# Side-chain requirements for a minibinder against elongation factor P

The surface that the binder covers on elongation factor P, here from Actinomycetota, is an exposed β-strand edge and the largely nonpolar patches on either side of it. One patch is formed by a short helical stretch and a loop, and the other is a sheet face bordered by glutamates.

Target sequence: MIEKRSMQFLYRDGADYVFMDDETYDQRNLAPAALGAAAQYLVEQATALILLFGEEVIGVELPAAVELVITETEPGVQGDRVSGARKPATLETGLVVQVPLFIESGERVKVDTRSGDYLSRA

Starting sequence of the 65-residue binder: QFYLFIPDEIFNRLVRLIEGAEGYTPAQRRRIRELARQLRELQRRGEMGSPRFKELFRELLRTAQ

Predicted complex (target, then binder):
Amino acid sequence: MIEKRSMQFLYRDGADYVFMDDETYDQRNLAPAALGAAAQYLVEQATALILLFGEEVIGVELPAAVELVITETEPGVQGDRVSGARKPATLETGLVVQVPLFIESGERVKVDTRSGDYLSRA
Amino acid sequence: QFYLFIPDEIFNRLVRLIEGAEGYTPAQRRRIRELARQLRELQRRGEMGSPRFKELFRELLRTAQ
């Protein structure tokens, strides 16, 4: 049957993502293939709902929006009057998103986990 | 609100496993094949994140138990 477990991402162990079950505290290594695109939205200590079919992880559910820190982007442009202009920003997970020109490296932003789009400053 | 992520390769393996299982009635097998076809079409279109995909996926799993 389908079971949904609340688990917390603890740390990377080589290529694997180590999660801890919030109820039992049992740890489980998930391969990158088990997470797919979801891995781009995971930071340490984040909680995810892990879908199991029998003993097998078949998917994961993430909150619709997550907060991530920008590690690299062009310097911010203050007073830019060009509405809608955007620039690429690399997040702490490696995901690249388009952000408004005023955004700086080091800022925490909200990202839509389905589209991968910037939503707002956090 | 939570979004579901199922990797393509895991989805493909799961659907094949369900389609190949024994013990279904002819009606169940027909329904499973119909659902699998619709889910694969949505996957091909890049619509695995859609409400329709989630609905059909749940129905496939329900039918297969």
């Amino acid at each position: 049957m389908i079971e949904k477990r609340s688990m917390q991402f603890l740390y990377r162990d080589g290529a694997d993502y180590v999660f801890m079950d919030d109820e039992t505290y049992d740890q489980r290594n998930l391969a990158p293939a088990a997470l797919g695109a979801a891995a781009q939205y995971l930071v340490e200590q984040a909680t995810a709902l892990i879908l199991l079919f029998g003993e097998e992880v078949i998917g994961v559910e993430l909150p619709a929006a997550v907060e991530l820190v920008i590690t690299e982007t062009e310097p911010g442009v203050q007073g830019d009057r060009v509405s809608g202009a955007r620039k690429p920003a690399t997040l702490e997970t490696g995901l690249v998103v388009q952000v408004p020109l005023f955004i700086e490296s080091g800022e925490r932003v909200k990202v839509d986990t389905r589209s991968g789009d910037y939503l707002s400053r956090a | 609100q939570f979004y579901l992520f199922i990797p393509d390769e895991i989805f493909n393996r799961l659907v094949r496993l369900i389609e190949g299982a024994e013990g279904y009635t002819p009606a169940q097998r027909r329904r499973i094949r119909e659902l699998a076809r619709q889910l694969r079409e949505l996957q091909r279109r890049g619509e695995m994140g859609s409400p329709r995909f989630k609905e059909l996926f749940r129905e496939l799993l329900r039918t297969a138990q």

The binder's N-terminal strand pairs with that edge, with backbone hydrogen bonds from Q1, Y3 and F5 to target A64, L62 and V60, respectively. Its first and third helices lie against the sheet face. All structures and binding outcomes described here come from computation, and none has been measured experimentally. Each round mutates the parent sequence, meaning the best design so far, and only a variant that improves on it is carried forward.

## 1. L4->K + L14->V

The mutations L4->K + L14->V give a poorer predicted binder than the starting design. On the binder strand, lysine keeps the leucine's contacts with target L51 and E61 and adds a salt bridge to E61, but it also approaches the target's own K4. In the first helix, valine at position 14 meets target I58 instead of F53. Charge repulsion or the lost F53 contact may outweigh the new salt bridge.

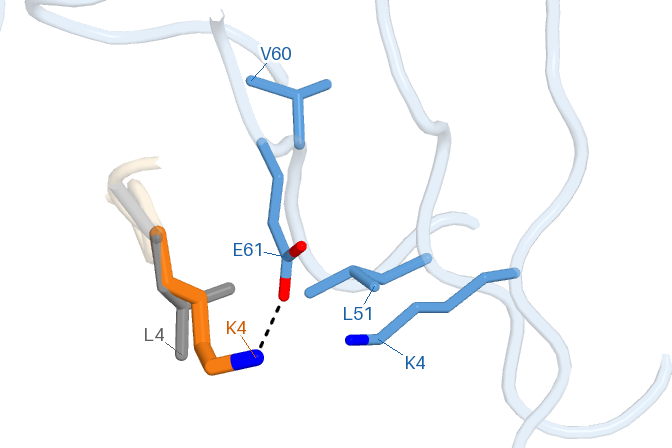
L4->K near target K4, L51 and E61, with the old side chain in gray, the new one in orange and target residues in blue. Here and below, any dashes link polar atoms that lie close in one sampled model; only those that persist from model to model count as bonds in the text.

## 2. Y3->R + F5->P

With Y3->R + F5->P, the design is a far poorer predicted binder. In the parent sequence, Y3 rests on target A64, T113 and R114, while F5 sits in a pocket formed by target A37, A38, Y41, L62 and T113. The variant cannot be placed reliably. Proline lacks the amide hydrogen used in strand pairing, which makes it a plausible cause, although arginine may contribute.

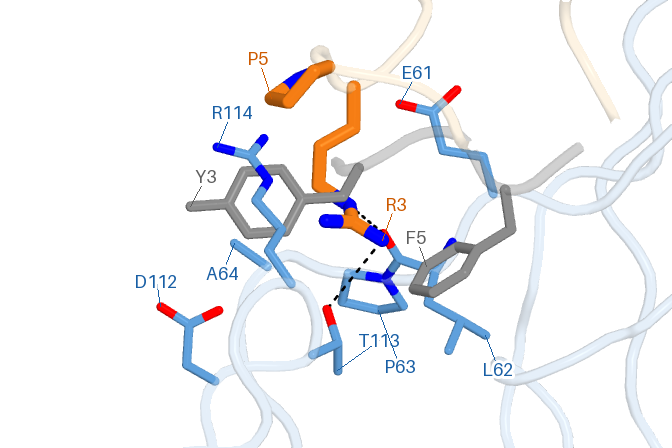
Y3->R + F5->P beside target L62, A64, T113 and R114.

## 3. Y3->K + I10->W

Y3->K + I10->W also yields a much poorer predicted binder. Lysine puts a positive charge where Y3 lay against target R114, and tryptophan adds bulk where I10, in the first helix, meets target I58. Repulsion and crowding are both possible, but no dependable model of the complex is available to distinguish them.

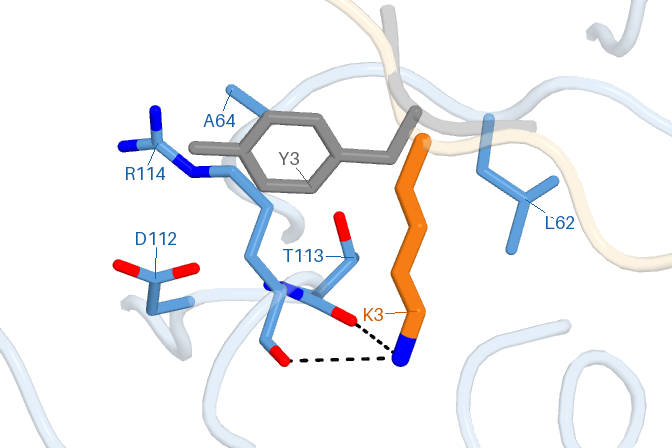
Y3->K with target A64, D112, T113 and R114.

## 4. Q1->M + F5->L

The variant Q1->M + F5->L is a far poorer predicted binder, and its position on the target is unresolved. The terminal Q1 hydrogen-bonds to target A64 through its backbone, as methionine could in principle. Suspicion therefore falls more on position 5, where leucine is nonpolar but lacks the broad, flat ring that occupies the pocket.

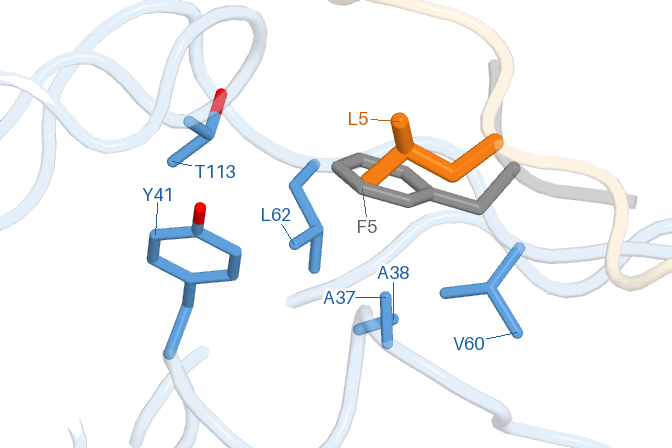
F5->L among target A37, A38, Y41, L62 and T113.

## 5. Y3->I

On its own, Y3->I leaves predicted binding about the same, so it is not retained. Isoleucine preserves the backbone hydrogen bond to target L62 and the packing against A64 and R114, losing only T113. The aromatic ring thus appears dispensable here, perhaps because a β-branched, nonpolar residue suits the strand and covers enough of the same surface.

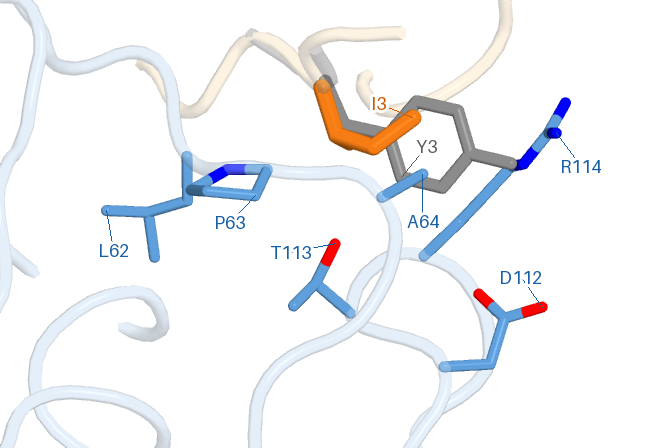
Y3->I next to target L62, A64, T113 and R114.

## 6. F2->L + L61->K

A much poorer predicted binder results from F2->L + L61->K. In the parent sequence, F2 spreads from the strand over target L49, E61, L62 and P63, and L61 in the third helix touches target I2. The variant has no trustworthy bound arrangement. Shrinking one nonpolar side chain and charging the other probably weakens packing on the sheet, in unknown proportions.

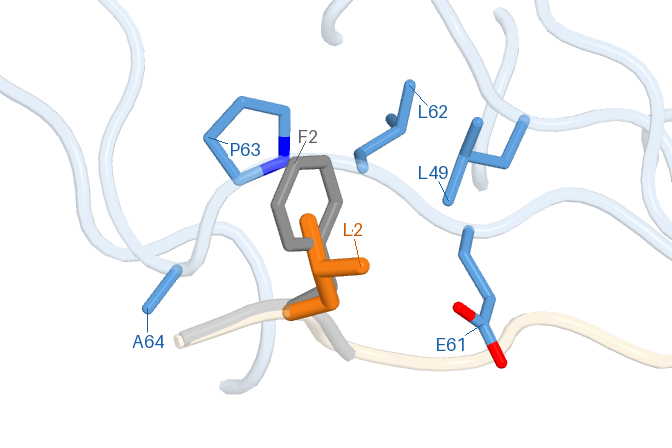
F2->L with target L49, E61, L62 and P63.

## 7. P7->L + Q65->I

P7->L + Q65->I makes the design a far poorer predicted binder, with no reliable placement. Binder P7 lies against target A34 in the loop between the strand and first helix, whereas the terminal Q65 has no consistent partner. Proline's rigidity may help orient the strand relative to the helix, although this pair does not isolate that effect.

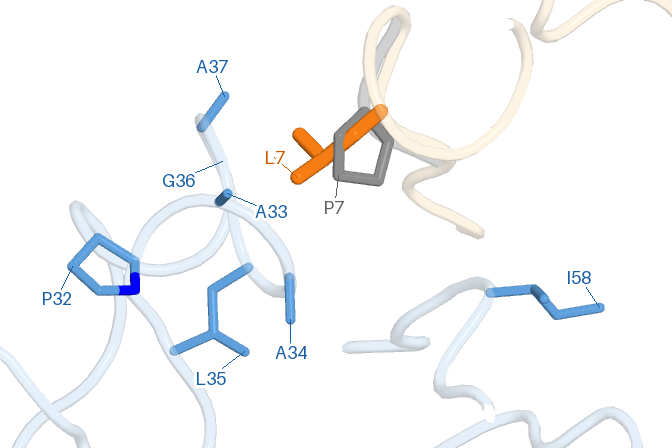
P7->L near target A33, A34, L35 and G36.

## 8. L4->V + R13->H

Combining L4->V + R13->H again produces a much poorer predicted binder. In the parent sequence, L4 reaches target L51 and E61, and R13 in the first helix forms a salt bridge with target E56. The new contacts cannot be established, but valine has less reach, and the shorter, mostly neutral histidine is unlikely to sustain the ion pair.

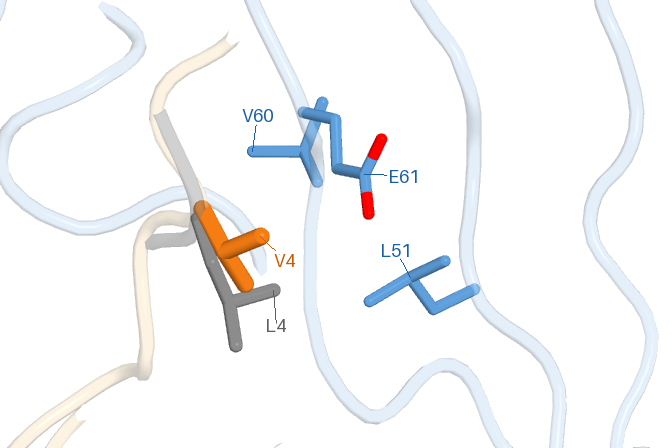
L4->V beside target L51, V60 and E61.

## 9. Q1->G + F2->W

After Q1->G + F2->W, the design is neither a better nor a poorer predicted binder, and the parent sequence stands. Glycine keeps the backbone hydrogen bond to target A64 but no longer packs against it. Tryptophan retains the contacts of F2 and extends to target A48. Both mutations may be neutral, or a gain may offset a loss.

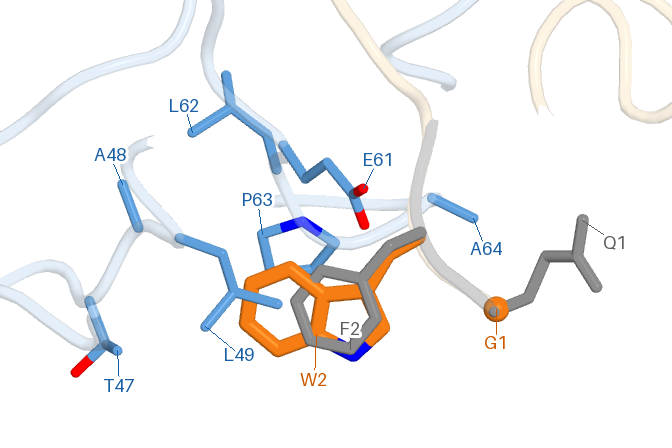
Q1->G + F2->W along target A48, L49, E61, P63 and A64.

## 10. F2->S + L4->F

F2->S + L4->F leaves a far poorer predicted binder, whose bound structure is uncertain. Both binder positions point toward the sheet face and flank target E61. Serine removes the ring that covers target L49 and P63, and a new ring at position 4, near target L51, evidently fails to compensate and may itself fit badly.

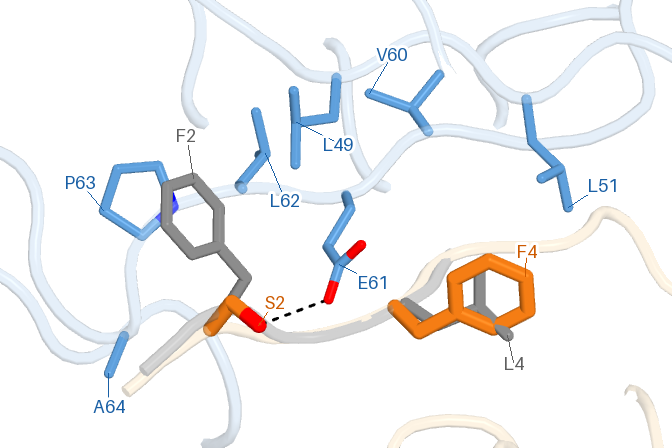
F2->S + L4->F with target L49, L51, E61 and P63.

## 11. F5->V

The single mutation F5->V is enough to make a far poorer predicted binder. No convincing complex emerges, and here the loss belongs to position 5 alone. Valine favors strands, so the likely problem is a side chain too short to fill the space among target A37, A38, Y41, L62 and T113.

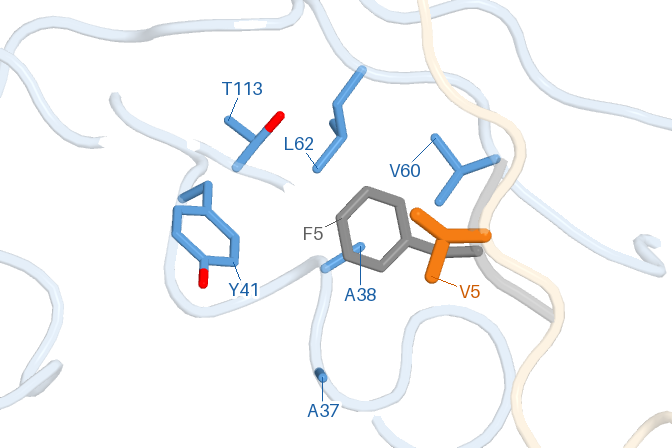
F5->V facing target A37, A38, Y41, L62 and T113.

## 12. F2->V + F5->S

The pair F2->V + F5->S gives about as good a predicted binder as the parent sequence, which is kept. The variant, however, sits differently on the target. Binder V2 touches only target E61, while S5 lies against target A34 and makes its backbone hydrogen bond with I58 instead of V60. The result probably reflects an alternative binding mode and does not show that serine can fill the original pocket.

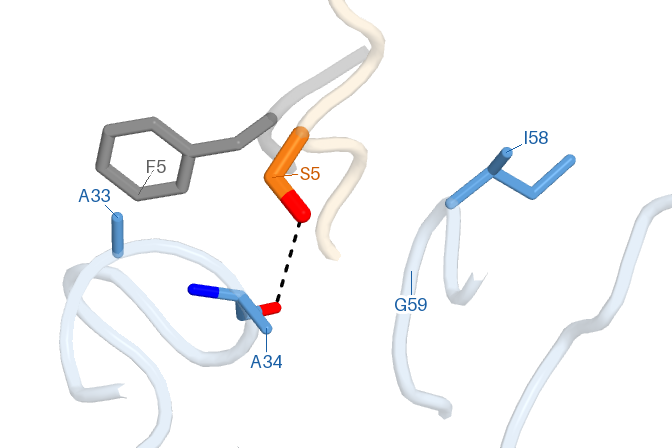
F5->S near target A33, A34, I58 and G59, with the old binder superimposed on the new pose.

## 13. F2->W + L14->R

F2->W + L14->R gives a better predicted binder, which becomes the parent sequence. Tryptophan again reaches target A48. Arginine maintains the contact with target F53, presumably through its aliphatic stem, and joins binder R13 in a salt bridge to target E56. Elsewhere, binder L61 and Q65 gain target I58 and I2, respectively, while L4 loses target L51. Since tryptophan brings no net gain in round 9, the new ion pair is an attractive explanation, but neither mutation is tested alone.

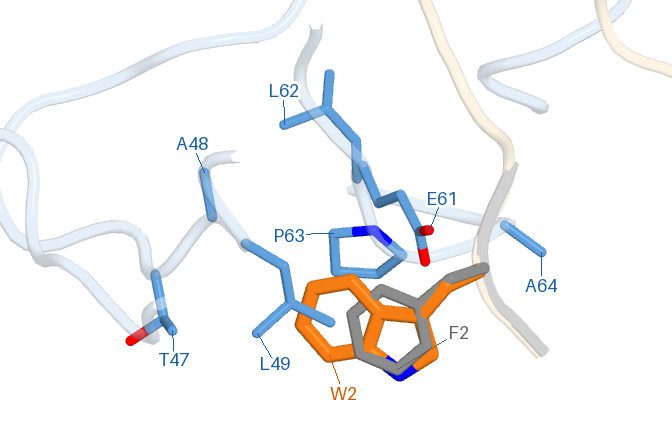
F2->W over target A48, L49, E61 and P63.

## 14. Y3->I + G49->L

Adding Y3->I + G49->L makes a better predicted binder, and both mutations are carried forward. Isoleucine behaves as in round 5, keeping the strand pairing and giving up target T113. At binder loop position 49, glycine's backbone hydrogen bond to target R114 gives way to leucine packing against that residue. Some peripheral contacts disappear, including that of W2 with target A48. Because Y3->I alone is neutral in the starting design, the leucine is the likelier source of the gain.

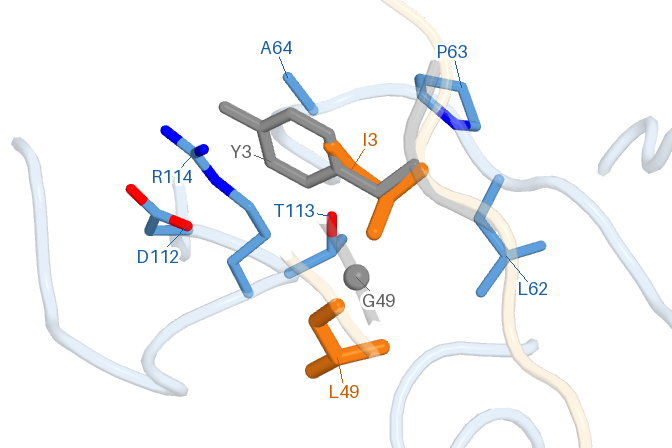
Y3->I + G49->L around target A64, T113 and R114.

## 15. F5->M + L49->F

The design carrying F5->M + L49->F is a poorer predicted binder. Methionine keeps the backbone hydrogen bond to target V60 and most of the pocket contacts but misses T113, while phenylalanine at binder position 49 still lies on target R114. Binder P7 also loses target A34, and binder K54 comes near the like-charged target K4. Less complete filling of the pocket is a reasonable explanation, though position 49 may share responsibility.

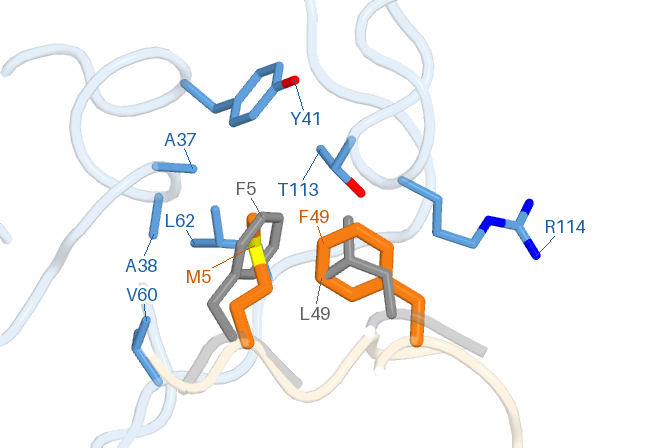
F5->M + L49->F with target A38, Y41, L62, T113 and R114.

## 16. R58->Y

A better predicted binder follows from R58->Y, which enters the parent sequence. The arginine, in the third helix, has no persistent contact with the target. Tyrosine lies against target L51 and E61 and hydrogen-bonds to E61. Its ring and hydroxyl appear well matched to this partly nonpolar, partly acidic patch, and it covers the leucine that binder L4 stopped touching in round 13.

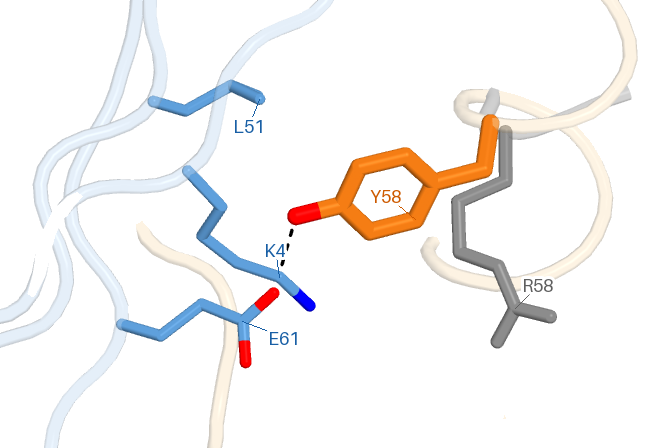
R58->Y beside target K4, L51 and E61.

## 17. I10->W + R14->L

With I10->W + R14->L, the variant is a poorer predicted binder. Tryptophan contacts target E56 as well as I58, and leucine still meets target F53. However, the salt bridges from both binder R13 and R14 to E56 are gone, and binder F57 and L61 lose target I58 and F53, respectively. The added bulk seems a poor exchange for charge pairing and third-helix packing.

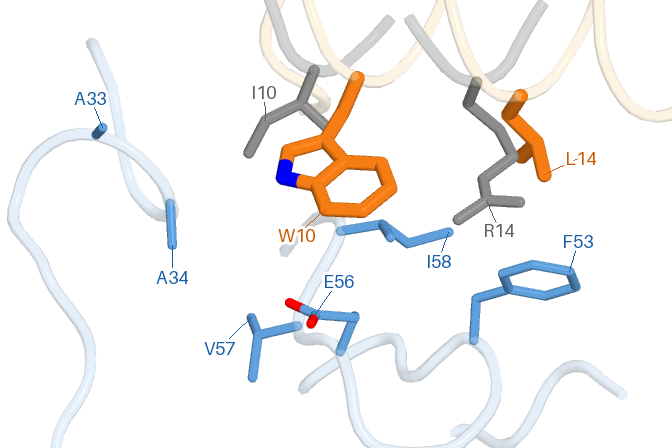
I10->W + R14->L near target F53, E56 and I58.

## 18. F5->Y + F57->I

Predicted binding is essentially unchanged by F5->Y + F57->I, so neither mutation is kept. Tyrosine adds hydrogen bonds to target T113, including its backbone, but loses packing with A37 and Y41. In the third helix, isoleucine gives up the contact of F57 with target I58, while binder I18 in the first helix picks up target F53. These changes may balance, and the pocket appears to tolerate tyrosine.

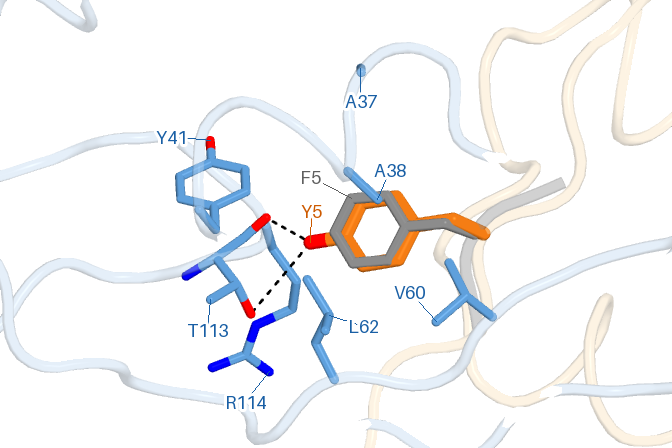
F5->Y among target A37, A38, Y41, L62 and T113.

## 19. I18->Y + Q65->Y

I18->Y + Q65->Y results in a poorer predicted binder. Position 18 only grazes target F53 with either side chain. At the binder's C-terminus, glutamine rests on target M1 and I2, whereas tyrosine merely brushes M1 and F53. Although binder R14 gains target I58, neither new ring finds substantial packing, and the weakened terminal contact may explain the decline.

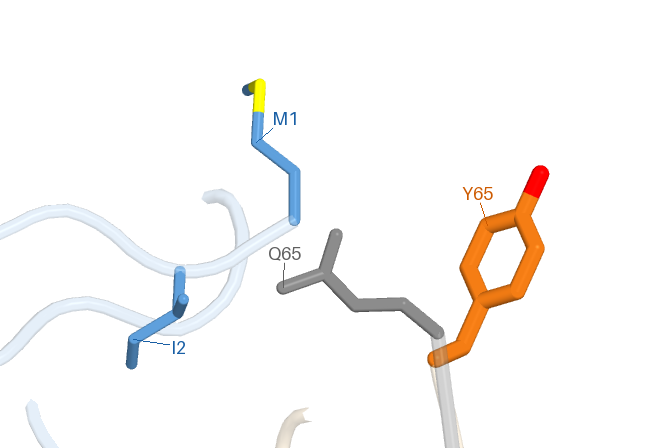
Q65->Y next to target M1 and I2.

## What the target asks of a binder

The best design in the series is that of round 16, a far better predicted binder than the start. It carries F2->W + Y3->I + L14->R + G49->L + R58->Y.

Final sequence: QWILFIPDEIFNRRVRLIEGAEGYTPAQRRRIRELARQLRELQRRGEMLSPRFKELFYELLRTAQ

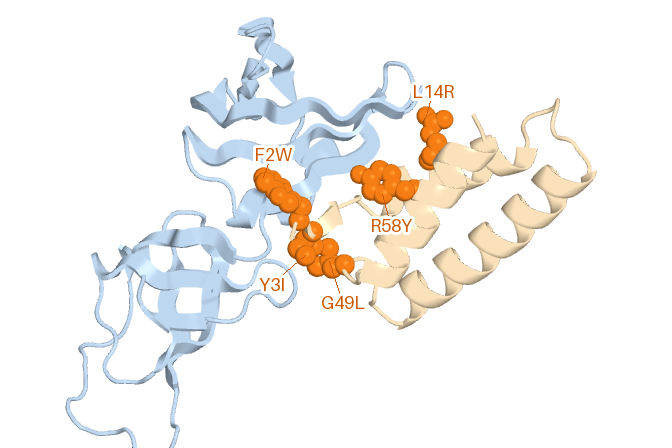
The final complex, with the target in pale blue, the binder in pale orange and side chains that differ from the start as orange spheres.

The predictions favor a binder strand paired with target V60, L62 and A64, with an aromatic ring at binder position 5 in the adjoining pocket. Phenylalanine serves there, and tyrosine appears tolerated. Position 2 suits phenylalanine or tryptophan over target L49 and P63, and position 3 accepts tyrosine or isoleucine. Binder L4 and P7 are best retained, although they are changed only alongside other residues.

Around the strand, the favored design has arginines at positions 13 and 14 opposite target E56, leucine at 49 against target R114, and tyrosine at 58 over target L51 and E61. Binder I10, F57 and L61 together cover the nonpolar patch of target I2, F53 and I58, with Q65 beside the target's N-terminus.

The clearest change to avoid is loss of the ring at position 5, which accompanies poorer predicted binding in every case except the one in which the binder shifts position. On the weaker evidence of paired mutations, the predictions also disfavor smaller residues at position 2, positive charges at positions 3, 4 and 61, tryptophan at position 10, and removal of the salt bridges to target E56.